Researcher: The target is a DUF2524 domain-containing protein from Bacillaceae: MKKGNNISSMQDQNQLAQAQQSILHLQHAIHQAQSHPNEEIMQQIKHSLERAKKSLAQAESVTDDDNALDLVRRELAQQEETYQEISDRGI

The starting binder is a 117-residue nanobody: QWQLVESGGGLVQAGGSLRLSCTASGFTVSDFLIGWYRQTAGNEREWVAFIHPLGLLTYADSVKGRFTISRDNAKNTVYLQMNSLKPEDTAVYYCAANEVGSDETSWGQGTPVTVSS

Here is the predicted structure of the unmutated complex.
Amino acid sequence: MKKGNNISSMQDQNQLAQAQQSILHLQHAIHQAQSHPNEEIMQQIKHSLERAKKSLAQAESVTDDDNALDLVRRELAQQEETYQEISDRGI
Amino acid sequence: QWQLVESGGGLVQAGGSLRLSCTASGFTVSDFLIGWYRQTAGNEREWVAFIHPLGLLTYADSVKGRFTISRDNAKNTVYLQMNSLKPEDTAVYYCAANEVGSDETSWGQGTPVTVSS
């Protein structure tokens, strides 16, 4: 049903948009931590990262557009790399 | 009340171009997932192209390389530039908008496009 490439596209596009929005929220939290890191903000980042990963996984399950998925995957990977750098410095 | 108004449809010869416009009132186009569908008589609406709030553009395979979707935030308008038109592109074109995370879709009334041989 969802594999009918042109039929249910609004909901598929909405899953991609939700994934991008979750990554944007994660990016804002990471930016905050770069200025004033503390345990609370680092926990907020961890939760935001988990939400973004889940949202991307949902989009992957319904979306056939590999180019769009690759872009969103790269966006998440960039944020995850930045988070790891902050986490390596410690609190 | 949110409204979408399409314009720019008409009659064009095969190989020609048209630009469709979708102007929103009641909401900001850059906050919404906005796209174009088209419908021929006796068939379901099929999606054509979408522009995402964060700028991602997606196209149906049948229009890739020929159609371009874009957005002008100052005019609160989304455009569909249709080039290299074919008779198979003949349809009523609908603008559709969906808030991210919502099941609810807002539709325009449609603009007819006819591509003659």

Where do they meet?

Modeller: Mainly along the target helix running through Met10, Gln13, Asn14, Ala17, Gln20 and Leu24. The binder's CDR2 lies against Gln13, Leu16 and Gln20, its CDR3 hydrogen-bonds to Asn14, and its Leu33 and Phe50 cover Met10. Numbering is sequential along each chain, with no antibody scheme. Every structure and binding outcome here is computed, and none is measured.

Researcher: What's the binding outcome of H52F?

Modeller: A large predicted reduction. In CDR2, His52 hydrogen-bonds to target Gln13 and rests against Leu16 and Ala17. Phenylalanine keeps a ring but cannot make that bond, which may be the problem, though the variant has no reliable pose to inspect.

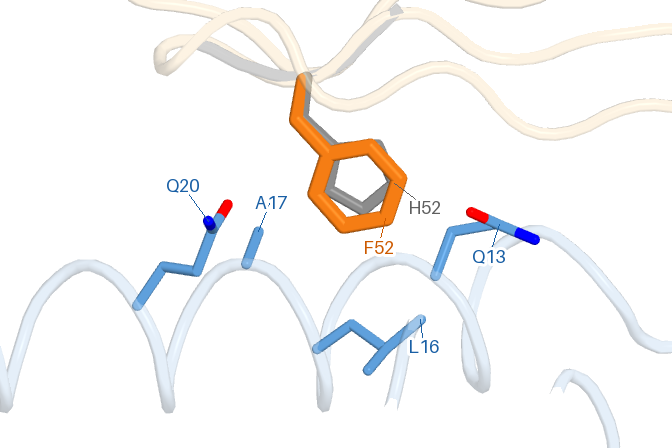
H52F laid onto the earlier pose, with the old side chain gray, the new one orange, and target Gln13, Leu16, Ala17 and Gln20 blue. Dashes in these pictures mark polar contacts in a single prediction; the text follows the consensus of the predictions, so the two can differ.

Researcher: Rate L56H/T58I: helps, hurts, or neutral?

Modeller: Hurts, by prediction. In CDR2, His56 gains a hydrogen bond to target Asp65 but gives up leucine's contacts with Leu16 and Gln20. Binder Ile58 still touches target Gln13, without threonine's hydrogen bond. Either mutation could be responsible.

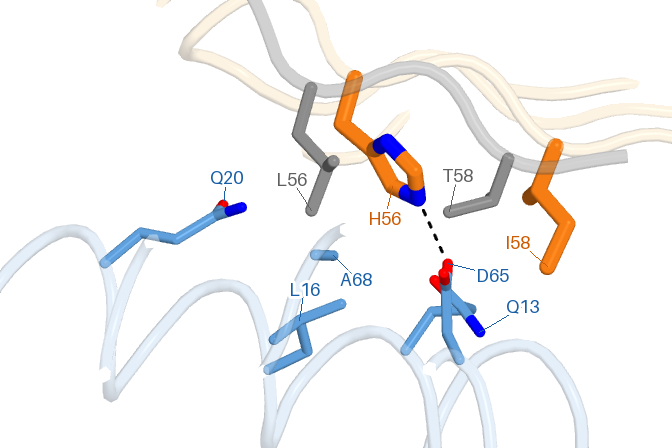
L56H/T58I with target Gln13, Leu16, Gln20, Asp65 and Ala68.

Researcher: Can the E99D variant out-bind the incumbent, our starting design?

Modeller: Yes, it is predicted to, and it becomes the incumbent. In CDR3, Glu99 bonds to target Asn14 through its backbone, while the shorter Asp99 makes no lasting contact. The pose shifts: the binder's Asp31 backbone now bonds to target Gln21, its Leu33 reaches Ala17 and its Trp47 reaches Met10, though other contacts lapse. The benefit therefore seems indirect.

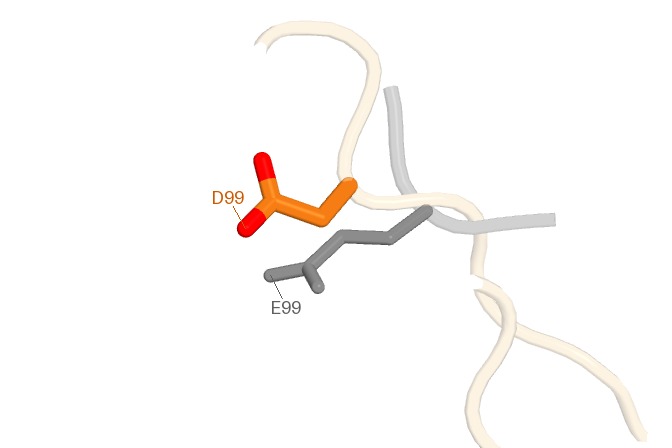
E99D, with no target residue close enough to draw.

Researcher: Would the D31E/F32N variant bind less well than the incumbent?

Modeller: No, it is expected to bind better, and both mutations join E99D in the incumbent. In CDR1, Glu31 keeps the backbone bond to target Gln21 and adds a hydrogen bond to His25, plausibly through its longer reach. Binder position 32 only grazes target Gln21 either way. The binder's Tyr37, Phe50 and His52 also recover contacts, so neither mutation can take sole credit.

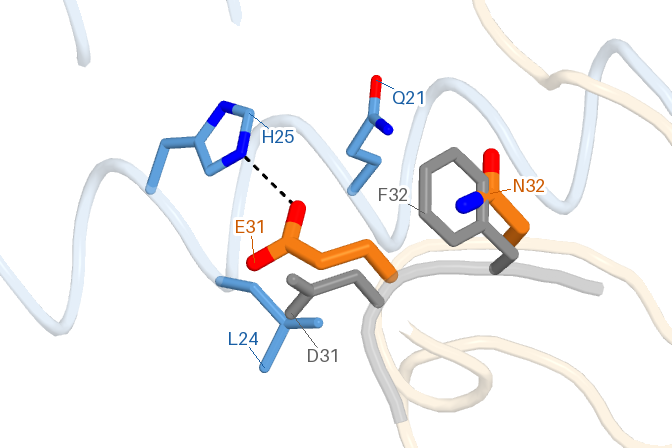
D31E/F32N with target Gln21, Leu24 and His25.

Researcher: Should I expect F50Y/L54E to leave binding intact, or change it?

Modeller: Change it, much for the worse, in a prediction that yields no dependable pose. In the incumbent's CDR2, Phe50 covers target Ser9, Met10 and Gln13, while binder Leu54 nestles among target Gln20, Ile23, Leu24, Leu71 and Glu75. A carboxylate probably suits that largely greasy patch poorly, especially beside another glutamate, but tyrosine's added hydroxyl could also contribute.

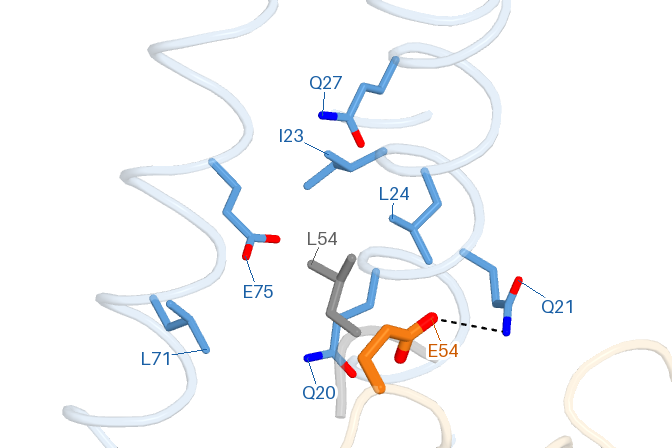
L54E with target Gln20, Ile23, Leu24, Leu71 and Glu75.

Researcher: Is the H52I variant a poorer binder than the incumbent?

Modeller: Yes, far poorer as modelled, and it cannot be placed with confidence. The incumbent's His52 hydrogen-bonds to both Gln13 and Gln20 of the target. Isoleucine's branched hydrocarbon can serve neither amide, a likely part of the cost.

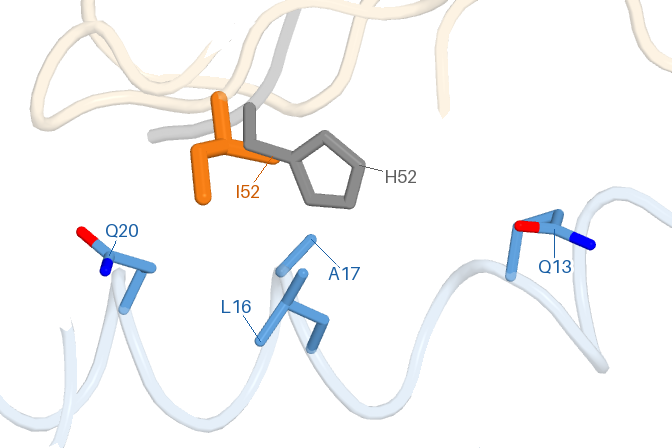
H52I with target Gln13, Leu16, Ala17 and Gln20.

Researcher: What does L33I/L54I do to binding?

Modeller: It sharply reduces predicted binding, leaving no trustworthy pose. In CDR1, Leu33 lies on target Met10, Gln13 and Ala17, while binder Leu54 occupies the patch around target Ile23. Isoleucine branches closer to the backbone, which could spoil either fit.

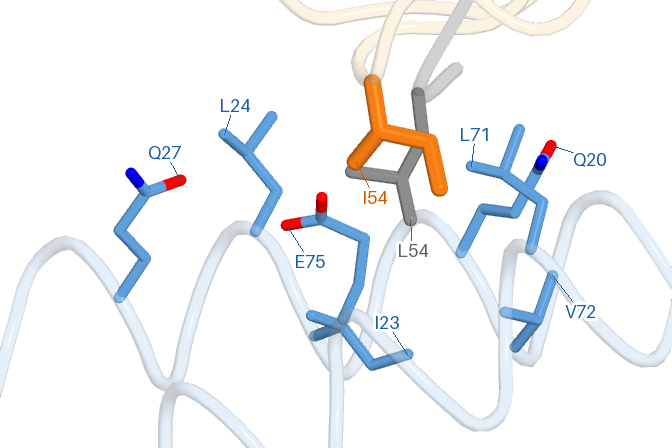
L54I from the L33I/L54I variant, with target Gln20, Ile23, Leu24 and Leu71.

Researcher: Rate L54I alone: helps, hurts, or neutral?

Modeller: Hurts badly, the prediction says. Binder Ile54 keeps the backbone bond to target Gln20 but trades contact with Ile23 for Val72. The binder's Pro53 also leaves target Gln21, and its Val100 loses a backbone bond to Gln18. This mutation is damaging by itself, suggesting that shape matters here beyond hydrophobicity.

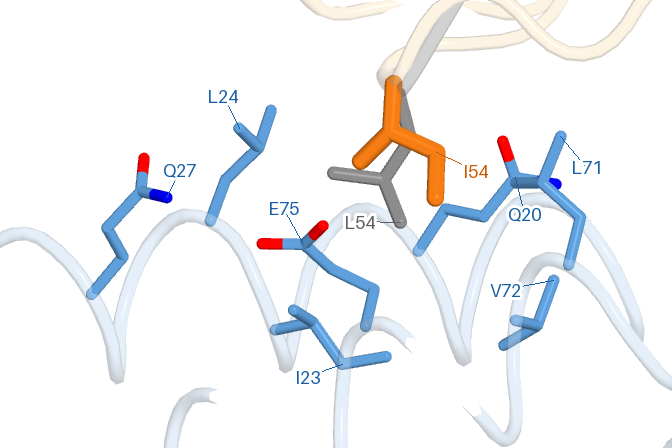
L54I with target Gln20, Ile23, Leu24, Leu71 and Val72.

Researcher: Can the I34Y/F50M variant out-bind the incumbent?

Modeller: No, its predicted binding falls short. CDR1 position 34 only brushes target Met10 with either side chain. Binder Met50 keeps target Met10 and Gln13 but loses Ser9, and framework Tyr37 moves its hydrogen bond from the backbone of target Met10 to that of Asn6. A flat ring may fit better than flexible methionine, but the two mutations are not separated.

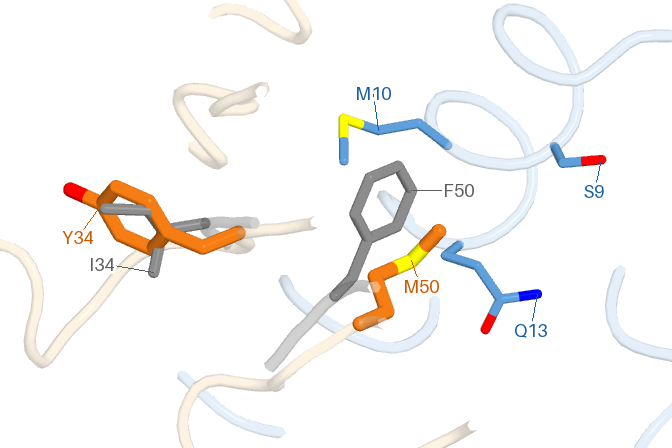
I34Y/F50M with target Ser9, Met10 and Gln13.

Researcher: Would the L54F variant bind less well than the incumbent?

Modeller: Yes, far less well, as computed. Binder Phe54 retains most of leucine's partners but loses target Leu71. The binder's Glu31 also lets go of target His25, and its Pro53 of Gln21. The bulkier ring may seat poorly and disturb its surroundings.

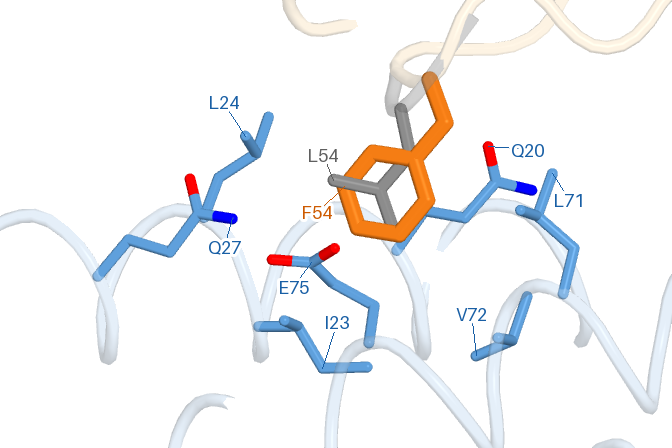
L54F with target Gln20, Ile23, Leu24, Leu71 and Glu75.

Researcher: Should I expect P53H to preserve binding, or change it?

Modeller: Expect a large change for the worse. In CDR2, Pro53 fits against target Ala17, Gln20 and Gln21, whereas histidine keeps only Ala17. Binder Glu31 loses its hydrogen bonds, and binder Leu54 its backbone bond to target Gln20. Compact, rigid proline probably lets the loop sit close to the helix.

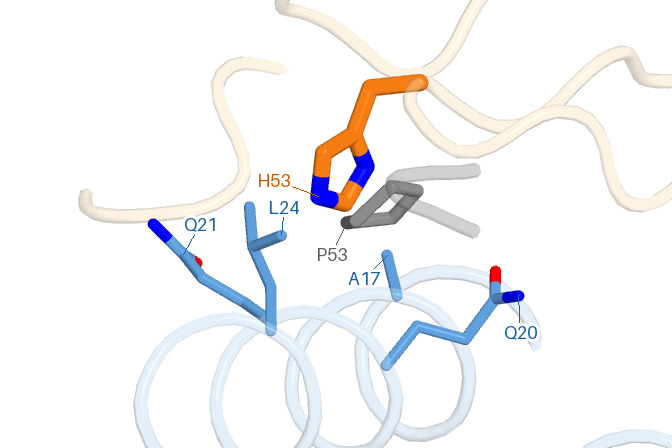
P53H with target Ala17, Gln20, Gln21 and Leu24.

Researcher: Is the P53W/N98I variant a poorer binder than the incumbent?

Modeller: Yes, a much poorer one by prediction, with no credible pose. Tryptophan puts a large ring in proline's small space, and isoleucine removes the amide with which CDR3 Asn98 hydrogen-bonds to target Asn14. Both are plausible costs, but their shares are unknown.

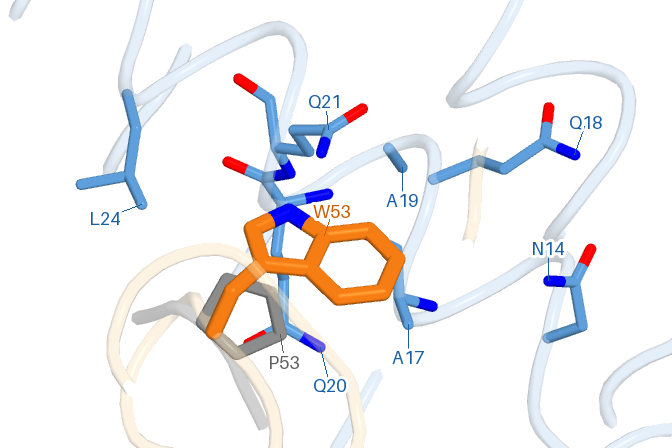
P53W laid onto the earlier pose, with target Ala17, Gln20, Gln21 and Leu24.

Researcher: What's the binding outcome of D103N?

Modeller: No meaningful predicted shift, so the incumbent stays. This CDR3 residue leans on target Gln11 and Asn14 as either acid or amide, although binder His52 loses some packing against target Gln13. The negative charge appears dispensable.

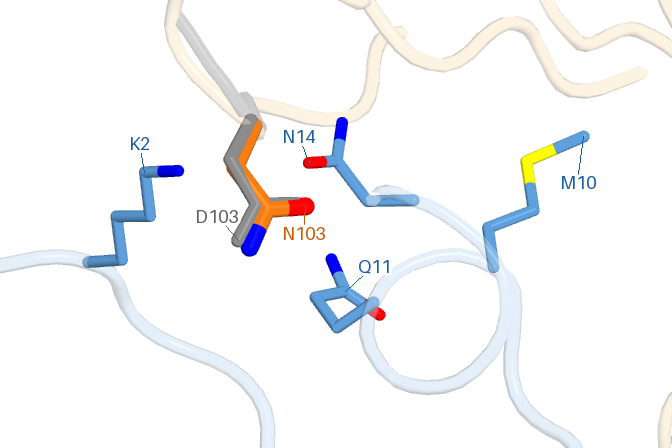
D103N with target Lys2, Met10, Gln11 and Asn14.

Researcher: Does H52Q help, hurt, or make no difference?

Modeller: It hurts predicted binding. Binder Gln52 still hydrogen-bonds to target Gln13 and Gln20, but swaps packing against Gln13 and Leu16 for Ala17. The binder's Leu33, Pro53 and Leu56 shed contacts too. Hydrogen bonding alone seems insufficient without histidine's flat ring.

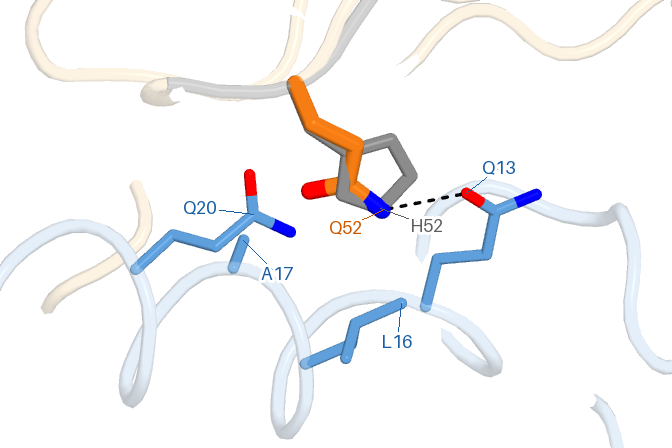
H52Q with target Gln13, Leu16, Ala17 and Gln20.

Researcher: Can the N32F/H52F variant out-bind the incumbent?

Modeller: No, it is modelled as weaker. The binder's restored Phe32 only skims target Gln21, as asparagine does. In this background its Phe52 does settle against target Gln13, Leu16, Ala17 and Gln20, but without histidine's hydrogen bonds, and binder Thr58 loses its own bond to Gln13. That fits a need for both ring and polarity, though position 32 may contribute.

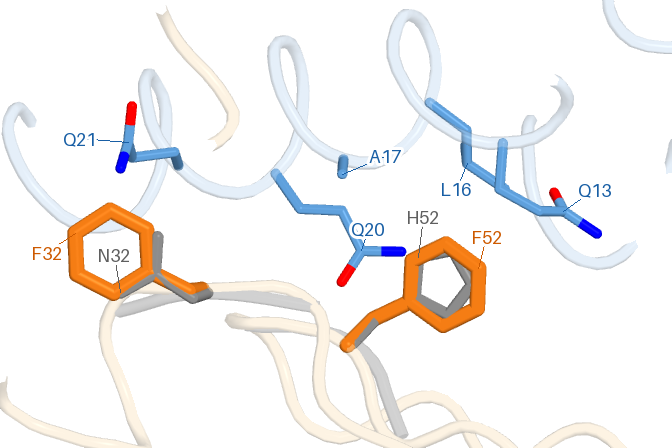
N32F/H52F with target Gln13, Leu16, Ala17, Gln20 and Gln21.

Researcher: Would the T28A variant bind less well than the incumbent?

Modeller: No, about as well by prediction, and it is not carried forward. Neither threonine nor alanine at this CDR1 position makes a persistent target contact, which probably explains why the hydroxyl is not missed.

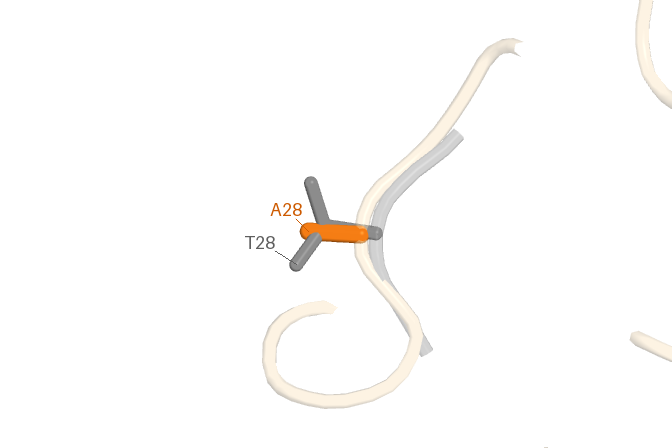
T28A, with no target residue near enough to show.

Researcher: Should I expect G55R to leave binding intact, or change it?

Modeller: Expect it to stay intact, with the incumbent unchanged. Despite lying within CDR2, position 55 hardly meets target Gln20 as glycine or arginine. The long side chain presumably finds room in solvent.

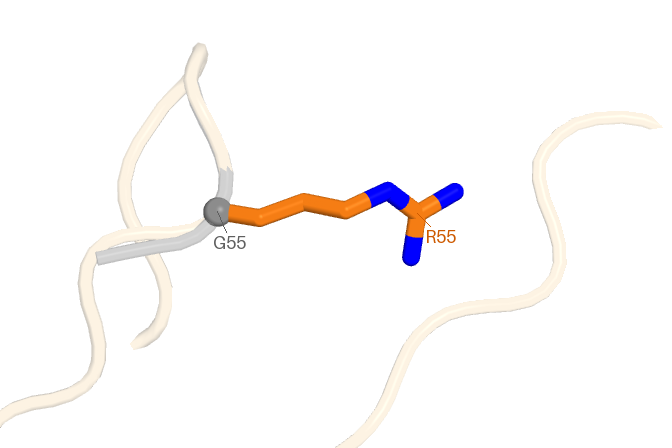
G55R, with no target residue within drawing range.

Researcher: Which design comes out best overall?

Modeller: The one carrying D31E/F32N/E99D. It is predicted to bind far better than the start, with moderate confidence in its interface. Its sequence is: QWQLVESGGGLVQAGGSLRLSCTASGFTVSENLIGWYRQTAGNEREWVAFIHPLGLLTYADSVKGRFTISRDNAKNTVYLQMNSLKPEDTAVYYCAANDVGSDETSWGQGTPVTVSS

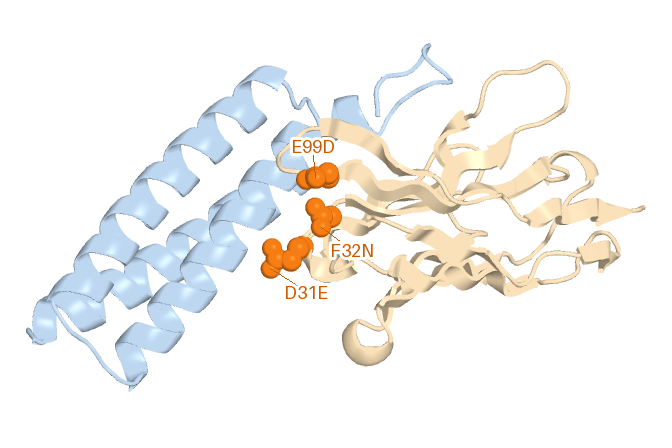
The whole final complex, with the target pale blue, the binder pale orange and the D31E/F32N/E99D side chains as orange spheres.

Researcher: What does this target want from a binder?

Modeller: The predictions favor a closely fitted CDR2: a polar ring at His52 for target Gln13 and Gln20, compact Pro53 against the helix, and leucine at 54 for target Ile23, Leu24 and Leu71. They also favor binder Glu31, reaching target His25, paired with Asn32, and the shorter Asp99 in CDR3.

Around that core, the binder's hydrophobic Leu33 and Phe50 cover target Met10, and its Leu56 covers Leu16. Its polar Thr58 and Asn98 bond to target Gln13 and Asn14 respectively. These look worth keeping, although the evidence comes only from paired mutations.

Binder positions 28, 55 and 103 tolerate the substitutions tried, without gain. The predictions argue against giving up either ring or polarity at 52, adding bulk at 53, or changing shape at 54, even to isoleucine, and a negative charge there is probably best avoided too.